# Side chain choices in a minibinder against a Micromonospora DUF4397 domain-containing protein

Target sequence: MPTITVRRALDAGGLLRRIKVEIDGQVVARLKRGAVQSVDVAPGRHKVRAHLDWQSSAPVEVYLAGTETIALEAAIAERSMASTATFLRPESGLDLQVV

Starting binder, 94 residues: MEPVEFLIADIEYDIPDTRPDLARDRARARRGGPRARREVFEQALAIYRDLLGSFAAARRKLPMSERERRAFERALRENSRALGESVELARGLL

Here is the predicted structure of the unmutated complex.
Amino acid sequence: MPTITVRRALDAGGLLRRIKVEIDGQVVARLKRGAVQSVDVAPGRHKVRAHLDWQSSAPVEVYLAGTETIALEAAIAERSMASTATFLRPESGLDLQVV
Amino acid sequence: MEPVEFLIADIEYDIPDTRPDLARDRARARRGGPRARREVFEQALAIYRDLLGSFAAARRKLPMSERERRAFERALRENSRALGESVELARGLL
């Protein structure tokens, strides 16, 4: 089966807080700083998003076939640590990128 | 899910998730000397303060209705009680 690997950067965010990673609307991982988890998924298109409190990342769509592995990295954005602006723009509070 | 619901869910996961590690560290320190036991206590206290501070900071950023505020405060109080107990168990090693 194809695999999505999600990891959390060594960001400057909350010490023991966990970023929740959602695939297709389902939370599949809760990541401390530096944590890594792999998730088996069906072949096809998947939407991945990261969450912390009310904050989120922009969604990342990936397509996987066969036994492909794709890796994504989530991080708390530095802009969200100094401002209440992430309440107004929740999807700007976390970064999520294919790596 | 509404922003307050996400925050409460995080409280219900992040605070209890520290307890097994703290218990493991206390058990190791019990077999160690006074320095190891003090280090475990200071670690437990730092974790308690950091997590509660983090959620208090998140709370200040999020407008809440009175009902939502009560739900947040209940979740924080109930989950932080167990972490406070971990601190007191570590204090008992001193």

The site lay mostly on target loops. G14, L15 and L16 formed a nonpolar stretch leading into R17 and R18, while K32 and the strand residues K20 and R30 added more positive charge. Another loop supplied D53 and W54. The starting binder met the basic residues with aspartates on helix 1, and used helix 2 to reach the leucines and the tryptophan.

All structures and outcomes here are computed predictions, with no experimental check.

## The acidic residues

Round 1 made D50→E on binder helix 2, and predicted binding came out worse than for the starting sequence, which remained the working design. D50 had rested against target L15. Glutamate keeps the charge and adds a methylene, but the variant could not be placed reliably on the target, so its contacts offered no explanation.

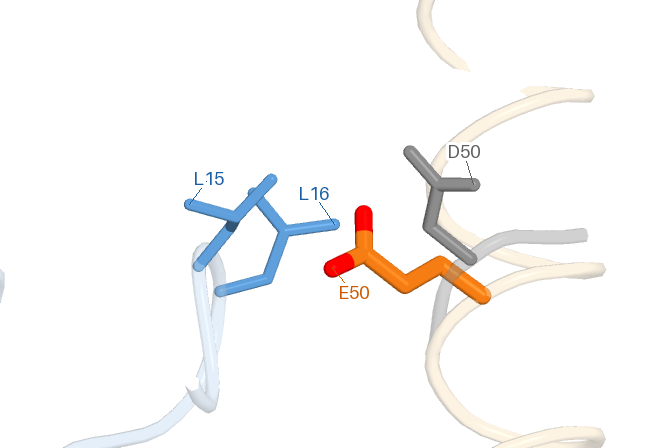
D50→E near target L15 and L16, with the old side chain in gray, the new one in orange and target residues in blue. Throughout, dashed lines are the polar contacts of just the one model drawn; the description keeps to bonds found in a majority of the models.

Round 2 paired D14→R with F55→I and, compared with the working design, was predicted to reduce affinity. Both original residues had engaged target R17, D14 through a salt bridge and F55 through packing. No dependable complex emerged. Charge reversal beside an arginine was a plausible cause, though the two changes were not separated.

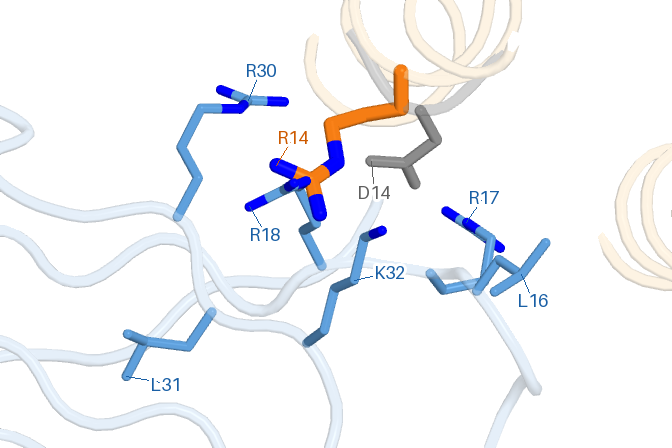
D14→R, overlaid on the earlier pose, with target residues including R17, R18, R30 and K32.

## Around target D53 and W54

In round 3, with L7→F included, the binder was expected to underperform the working design. L7, on helix 1, had packed against target D53. The larger, stiffer ring may have been hard to accommodate in this sequence, but the binding geometry was too uncertain to tell.

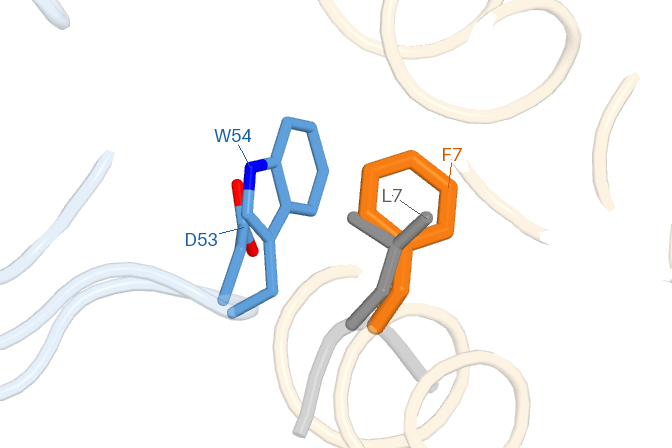
L7→F beside target D53 and W54.

Relative to the working design, P3→I in round 4 made the modelled interaction weaker. P3 had touched target W54 from the start of helix 1, where proline's constrained backbone is often well tolerated. The isoleucine variant had no well-defined placement, and proline stayed.

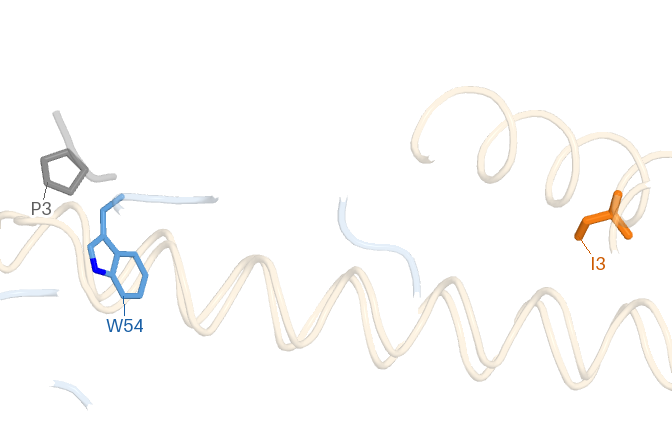
P3→I, superimposed on the earlier pose, next to target W54.

Benchmarked against the working design, the A58→W variant of round 5 ranked lower for predicted binding. A58, on helix 2, had set its methyl group against target W54. An indole probably needed more room than that spot offered, although there was no trustworthy complex in which to confirm a clash.

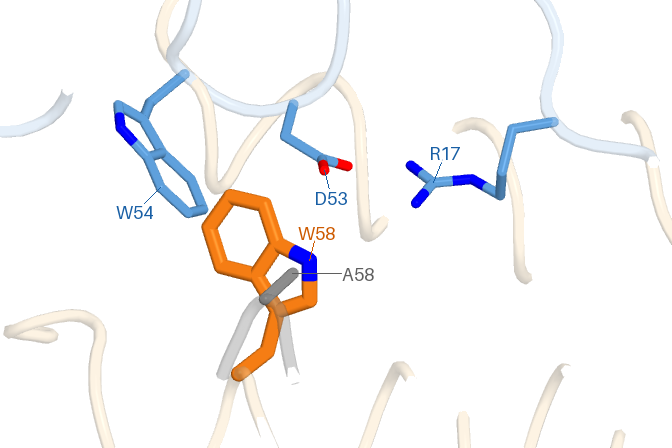
A58→W, laid onto the earlier pose, with target R17, D53 and W54.

Round 6 tested F6→Q against the working design, and predicted binding was far better. F6 had leaned on target D53 from helix 1, whereas Q6 only grazed target K20. Binder I11 now packed against target R17, and binder D14 and I15 against target L16. Binder P3 lost target W54, while the D10 salt bridge and F55 contact with target R17 also went.

Since glutamine itself touched so little, removing the ring may have let the helix settle more favorably. Q6 was carried forward.

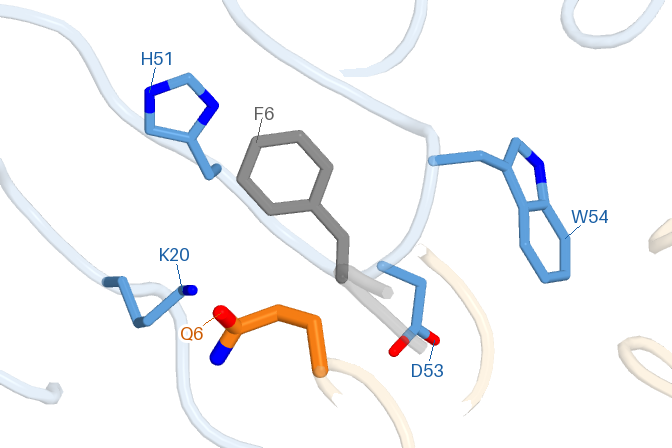
F6→Q among target K20, H51, D53 and W54.

## The target loop from G14 to R18

In round 7, D14→E was predicted to reduce affinity sharply compared with the new working design. Binder D14 had packed against target L16, R17 and R18, forming a salt bridge with R17 and a hydrogen bond to the R18 backbone. The variant gave no reliable binding mode. With the charge unchanged, the loss suggested that aspartate's shorter reach mattered.

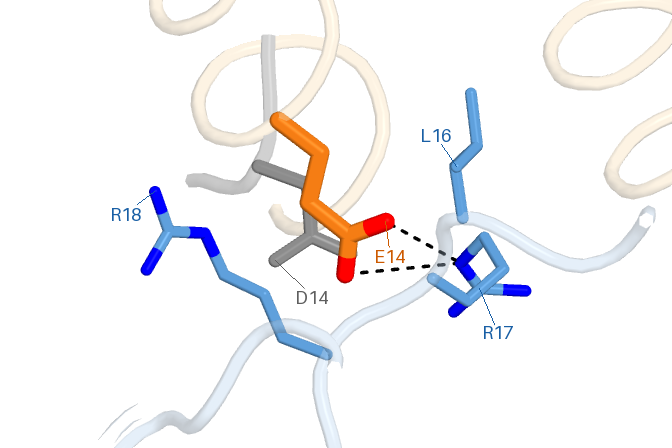
D14→E facing target L16, R17 and R18.

Carrying both I11→E and D50→V, the round 8 binder was expected to fall far below the working design. I11 had rested on target R17. D50 had contacted target G14 and L16 and hydrogen bonded to the backbone of L15, L16 and R17. A valine side chain cannot make such bonds, but with two changes and an unresolved complex, neither could take the blame alone.

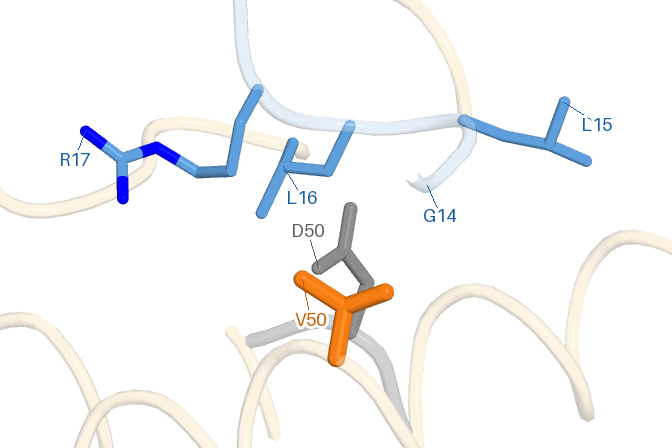
D50→V, overlaid on the earlier pose, along target G14 through R17.

## Helix 1 along target D53 and R30

Round 9 returned to L7→F, which made the modelled interaction much stronger relative to the working design. F7 packed against target D53 as leucine had, and binder Y13 gained a contact with target R18. F7 was kept.

These modest contact differences did not explain so large a gain. However, the only sequence difference from the round 3 variant was Q6, so the effect of F7 depended on its neighbor. Perhaps this part of the interface could accommodate one phenyl ring but not two.

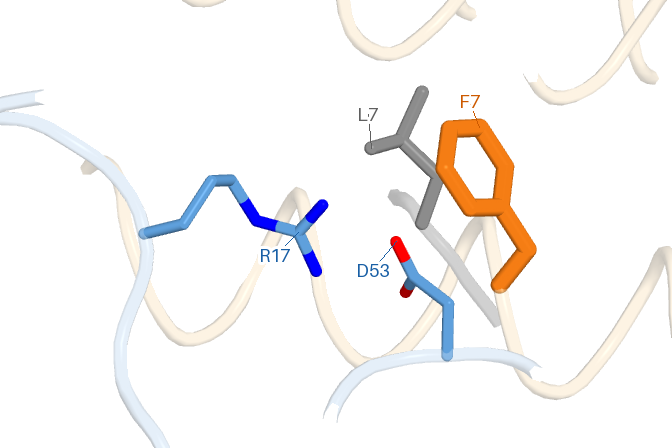
L7→F with target R17 and D53.

Set against the working design, the round 10 variant with Y13→D and D50→T ranked about equally for predicted binding. Y13 had packed against target R18 and R30, while D13 hydrogen bonded to R30 through its own backbone. T50 still touched target L16 but lacked aspartate's G14 contact and backbone hydrogen bonds.

Elsewhere, binder Q6 and D10 gained contacts with target D53, and binder F7 with target W54. Binder D10 lost its salt bridge to target R30, D14 its bond to the target R18 backbone, and A57 its contact with target W54. Gains and losses may have cancelled, and neither change was kept.

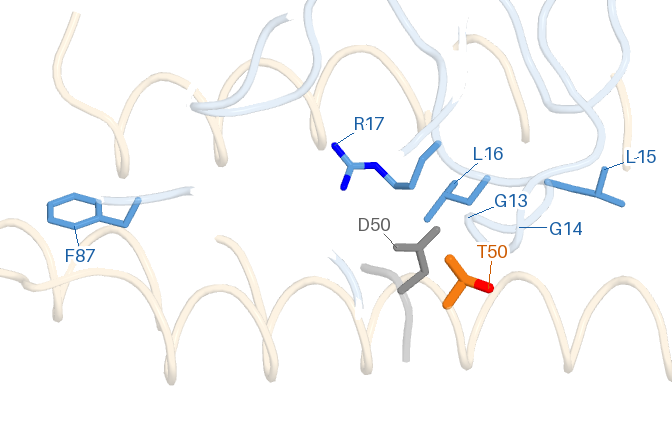
D50→T beside target G13 through R17 and F87.

Round 11 tried Y13→Q alone, and predicted binding was about equivalent to that of the working design. Glutamine held the contact with target R30 and gave up the one with R18, suggesting that the aromatic ring contributed little. Y13 stayed.

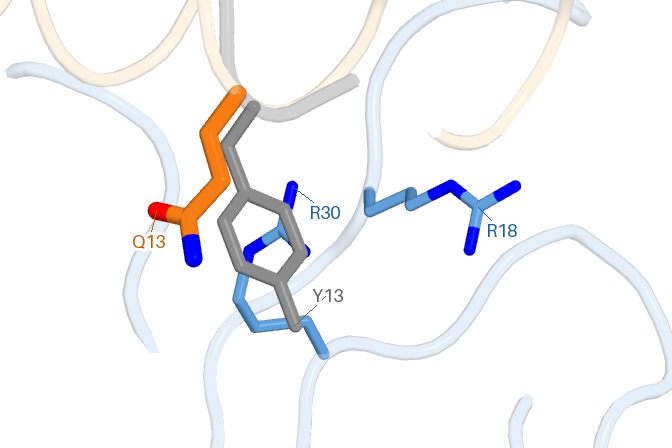
Y13→Q near target R18 and R30.

Round 12 combined F7→W with G53→S and was predicted to lower affinity compared with the working design. W7 retained the packing against target D53 and added a hydrogen bond to it. Binder position 53, on helix 2, made no consistent target contact as either residue. Meanwhile, binder S54 lost its hydrogen bond to target R17, and binder L62 left target W54. Either change could have disturbed those contacts, and the new hydrogen bond apparently did not compensate.

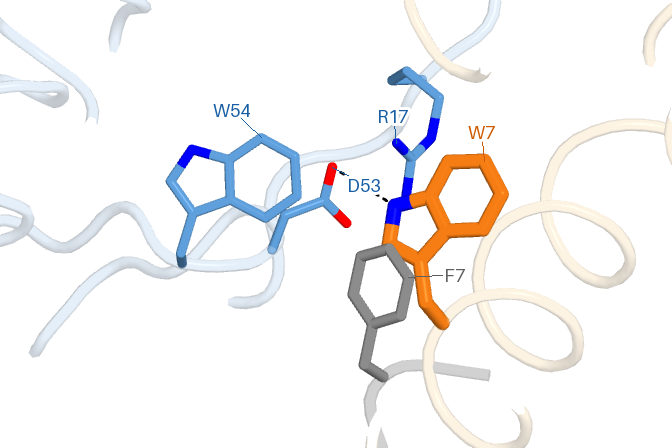
F7→W with target R17, D53 and W54.

## Both helices at target L16 and R17

With D14→Y in place, the round 13 binder was expected to trail the working design by a wide margin. Its position on the target was left uncertain. Tyrosine removed the charge that had paired with target R17 and put a bulky ring where aspartate had bonded to the R18 backbone, again suggesting a need for a short acid.

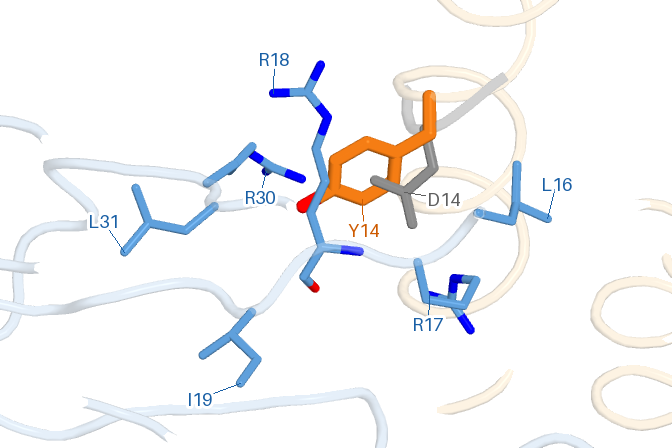
D14→Y, superimposed on the earlier pose, with target residues including L16, R17, R18 and R30.

Relative to the working design, I15→V and D50→E in round 14 made the computed interaction stronger. V15, like I15, only brushed target L16. E50 preserved aspartate's contacts with the target loop and added both packing against R17 and a hydrogen bond to its backbone. Binder D17 and T18 gained contacts with target R18 as binder Y13 lost its own, and binder R24 came near the like-charged target K32.

Both changes were carried forward. Glutamate's longer reach was a tempting explanation, but D50→E alone had ranked lower in round 1. Any benefit from it presumably depended on Q6, F7 or V15.

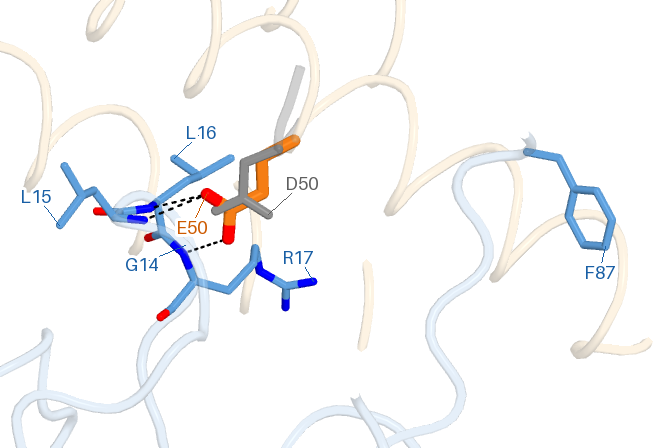
D50→E alongside target G14 through R17 and F87.

Benchmarked against that working design, the round 15 variant with D14→Q and R60→W ranked far lower for predicted binding. Q14 still touched target R17 and R18 and hydrogen bonded to R17, but lost the salt bridge, the backbone bond and the L16 contact. On helix 2, R60 had sat near the like-charged target R89, whereas W60 found no lasting partner.

The binder also shifted, losing the D10 salt bridge to target R30 and the L83 contact with target L16. The result fitted the other D14 replacements, though W60 may have contributed.

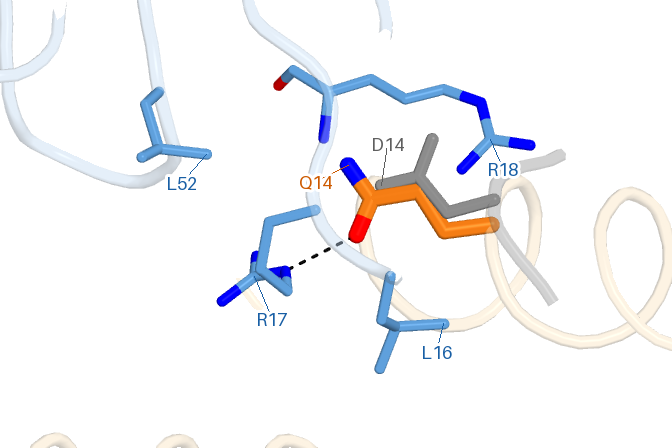
D14→Q among target L16, R17, R18 and L52.

Round 16 put E50→F against the working design, and predicted binding was far worse. F50 touched target G13 in place of glutamate's packing and backbone bonds along G14 through R17. Binder D14 also lost target L16, and binder S54 its hydrogen bond to target R17. A large ring without a hydrogen bond acceptor seemed poorly suited to this loop, and E50 stayed.

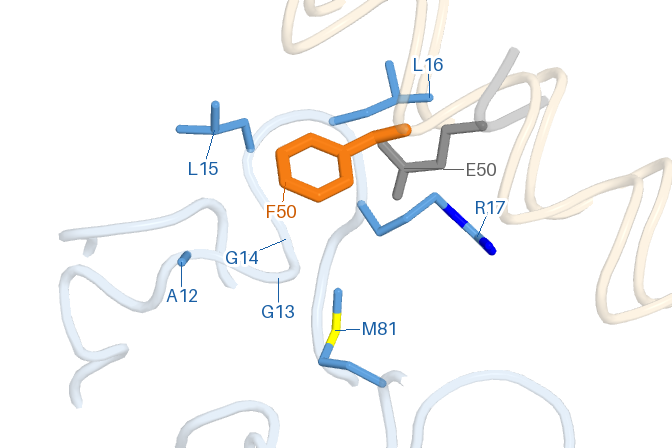
E50→F near target A12 through R17 and M81.

## What the target asks of a binder

The best design overall came from round 14. It carried F6→Q, L7→F, I15→V and D50→E, and ranked far above the start for predicted binding.

Its sequence: MEPVEQFIADIEYDVPDTRPDLARDRARARRGGPRARREVFEQALAIYRELLGSFAAARRKLPMSERERRAFERALRENSRALGESVELARGLL

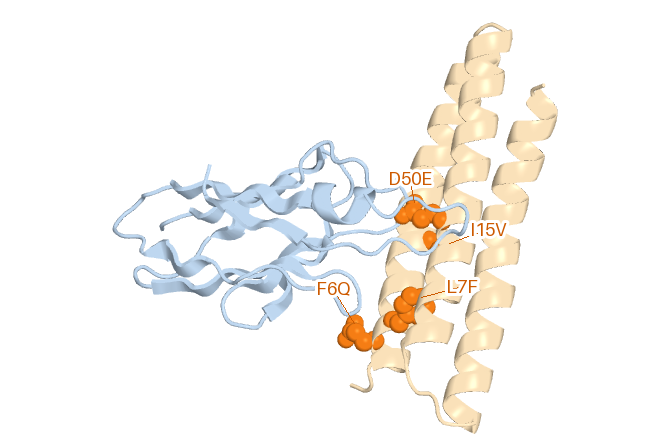
The whole final complex, with the target in pale blue, the binder in pale orange and side chains that differ from the start as orange spheres.

The predictions favored a binder that held the target loop from G14 to R18 with both helices. The clearest preference was for aspartate at binder position 14, pairing with target R17 and bonding to the R18 backbone. Every variant that replaced it ranked lower, even with glutamate. Position 50 favored a polar side chain, with glutamate bonding to the loop backbone in the best design. Aspartate also served, and threonine was tolerated in a paired change.

Around that core, binder D10, D17 and D21 supplied negative charge for target K20, R30, R18 and K32. Binder I47, L51 and L83 covered target L16 with nonpolar side chains, while A57, A58, K61 and L62 lay against target W54. Of these, only A58 was varied.

Near target D53, the predictions favored phenylalanine at binder position 7 once position 6 was glutamine, and position 13 was forgiving. They argued against phenylalanines at both 6 and 7, large aromatics at 50 or 58, isoleucine for the starting design's P3, and any loss of the short acid at 14.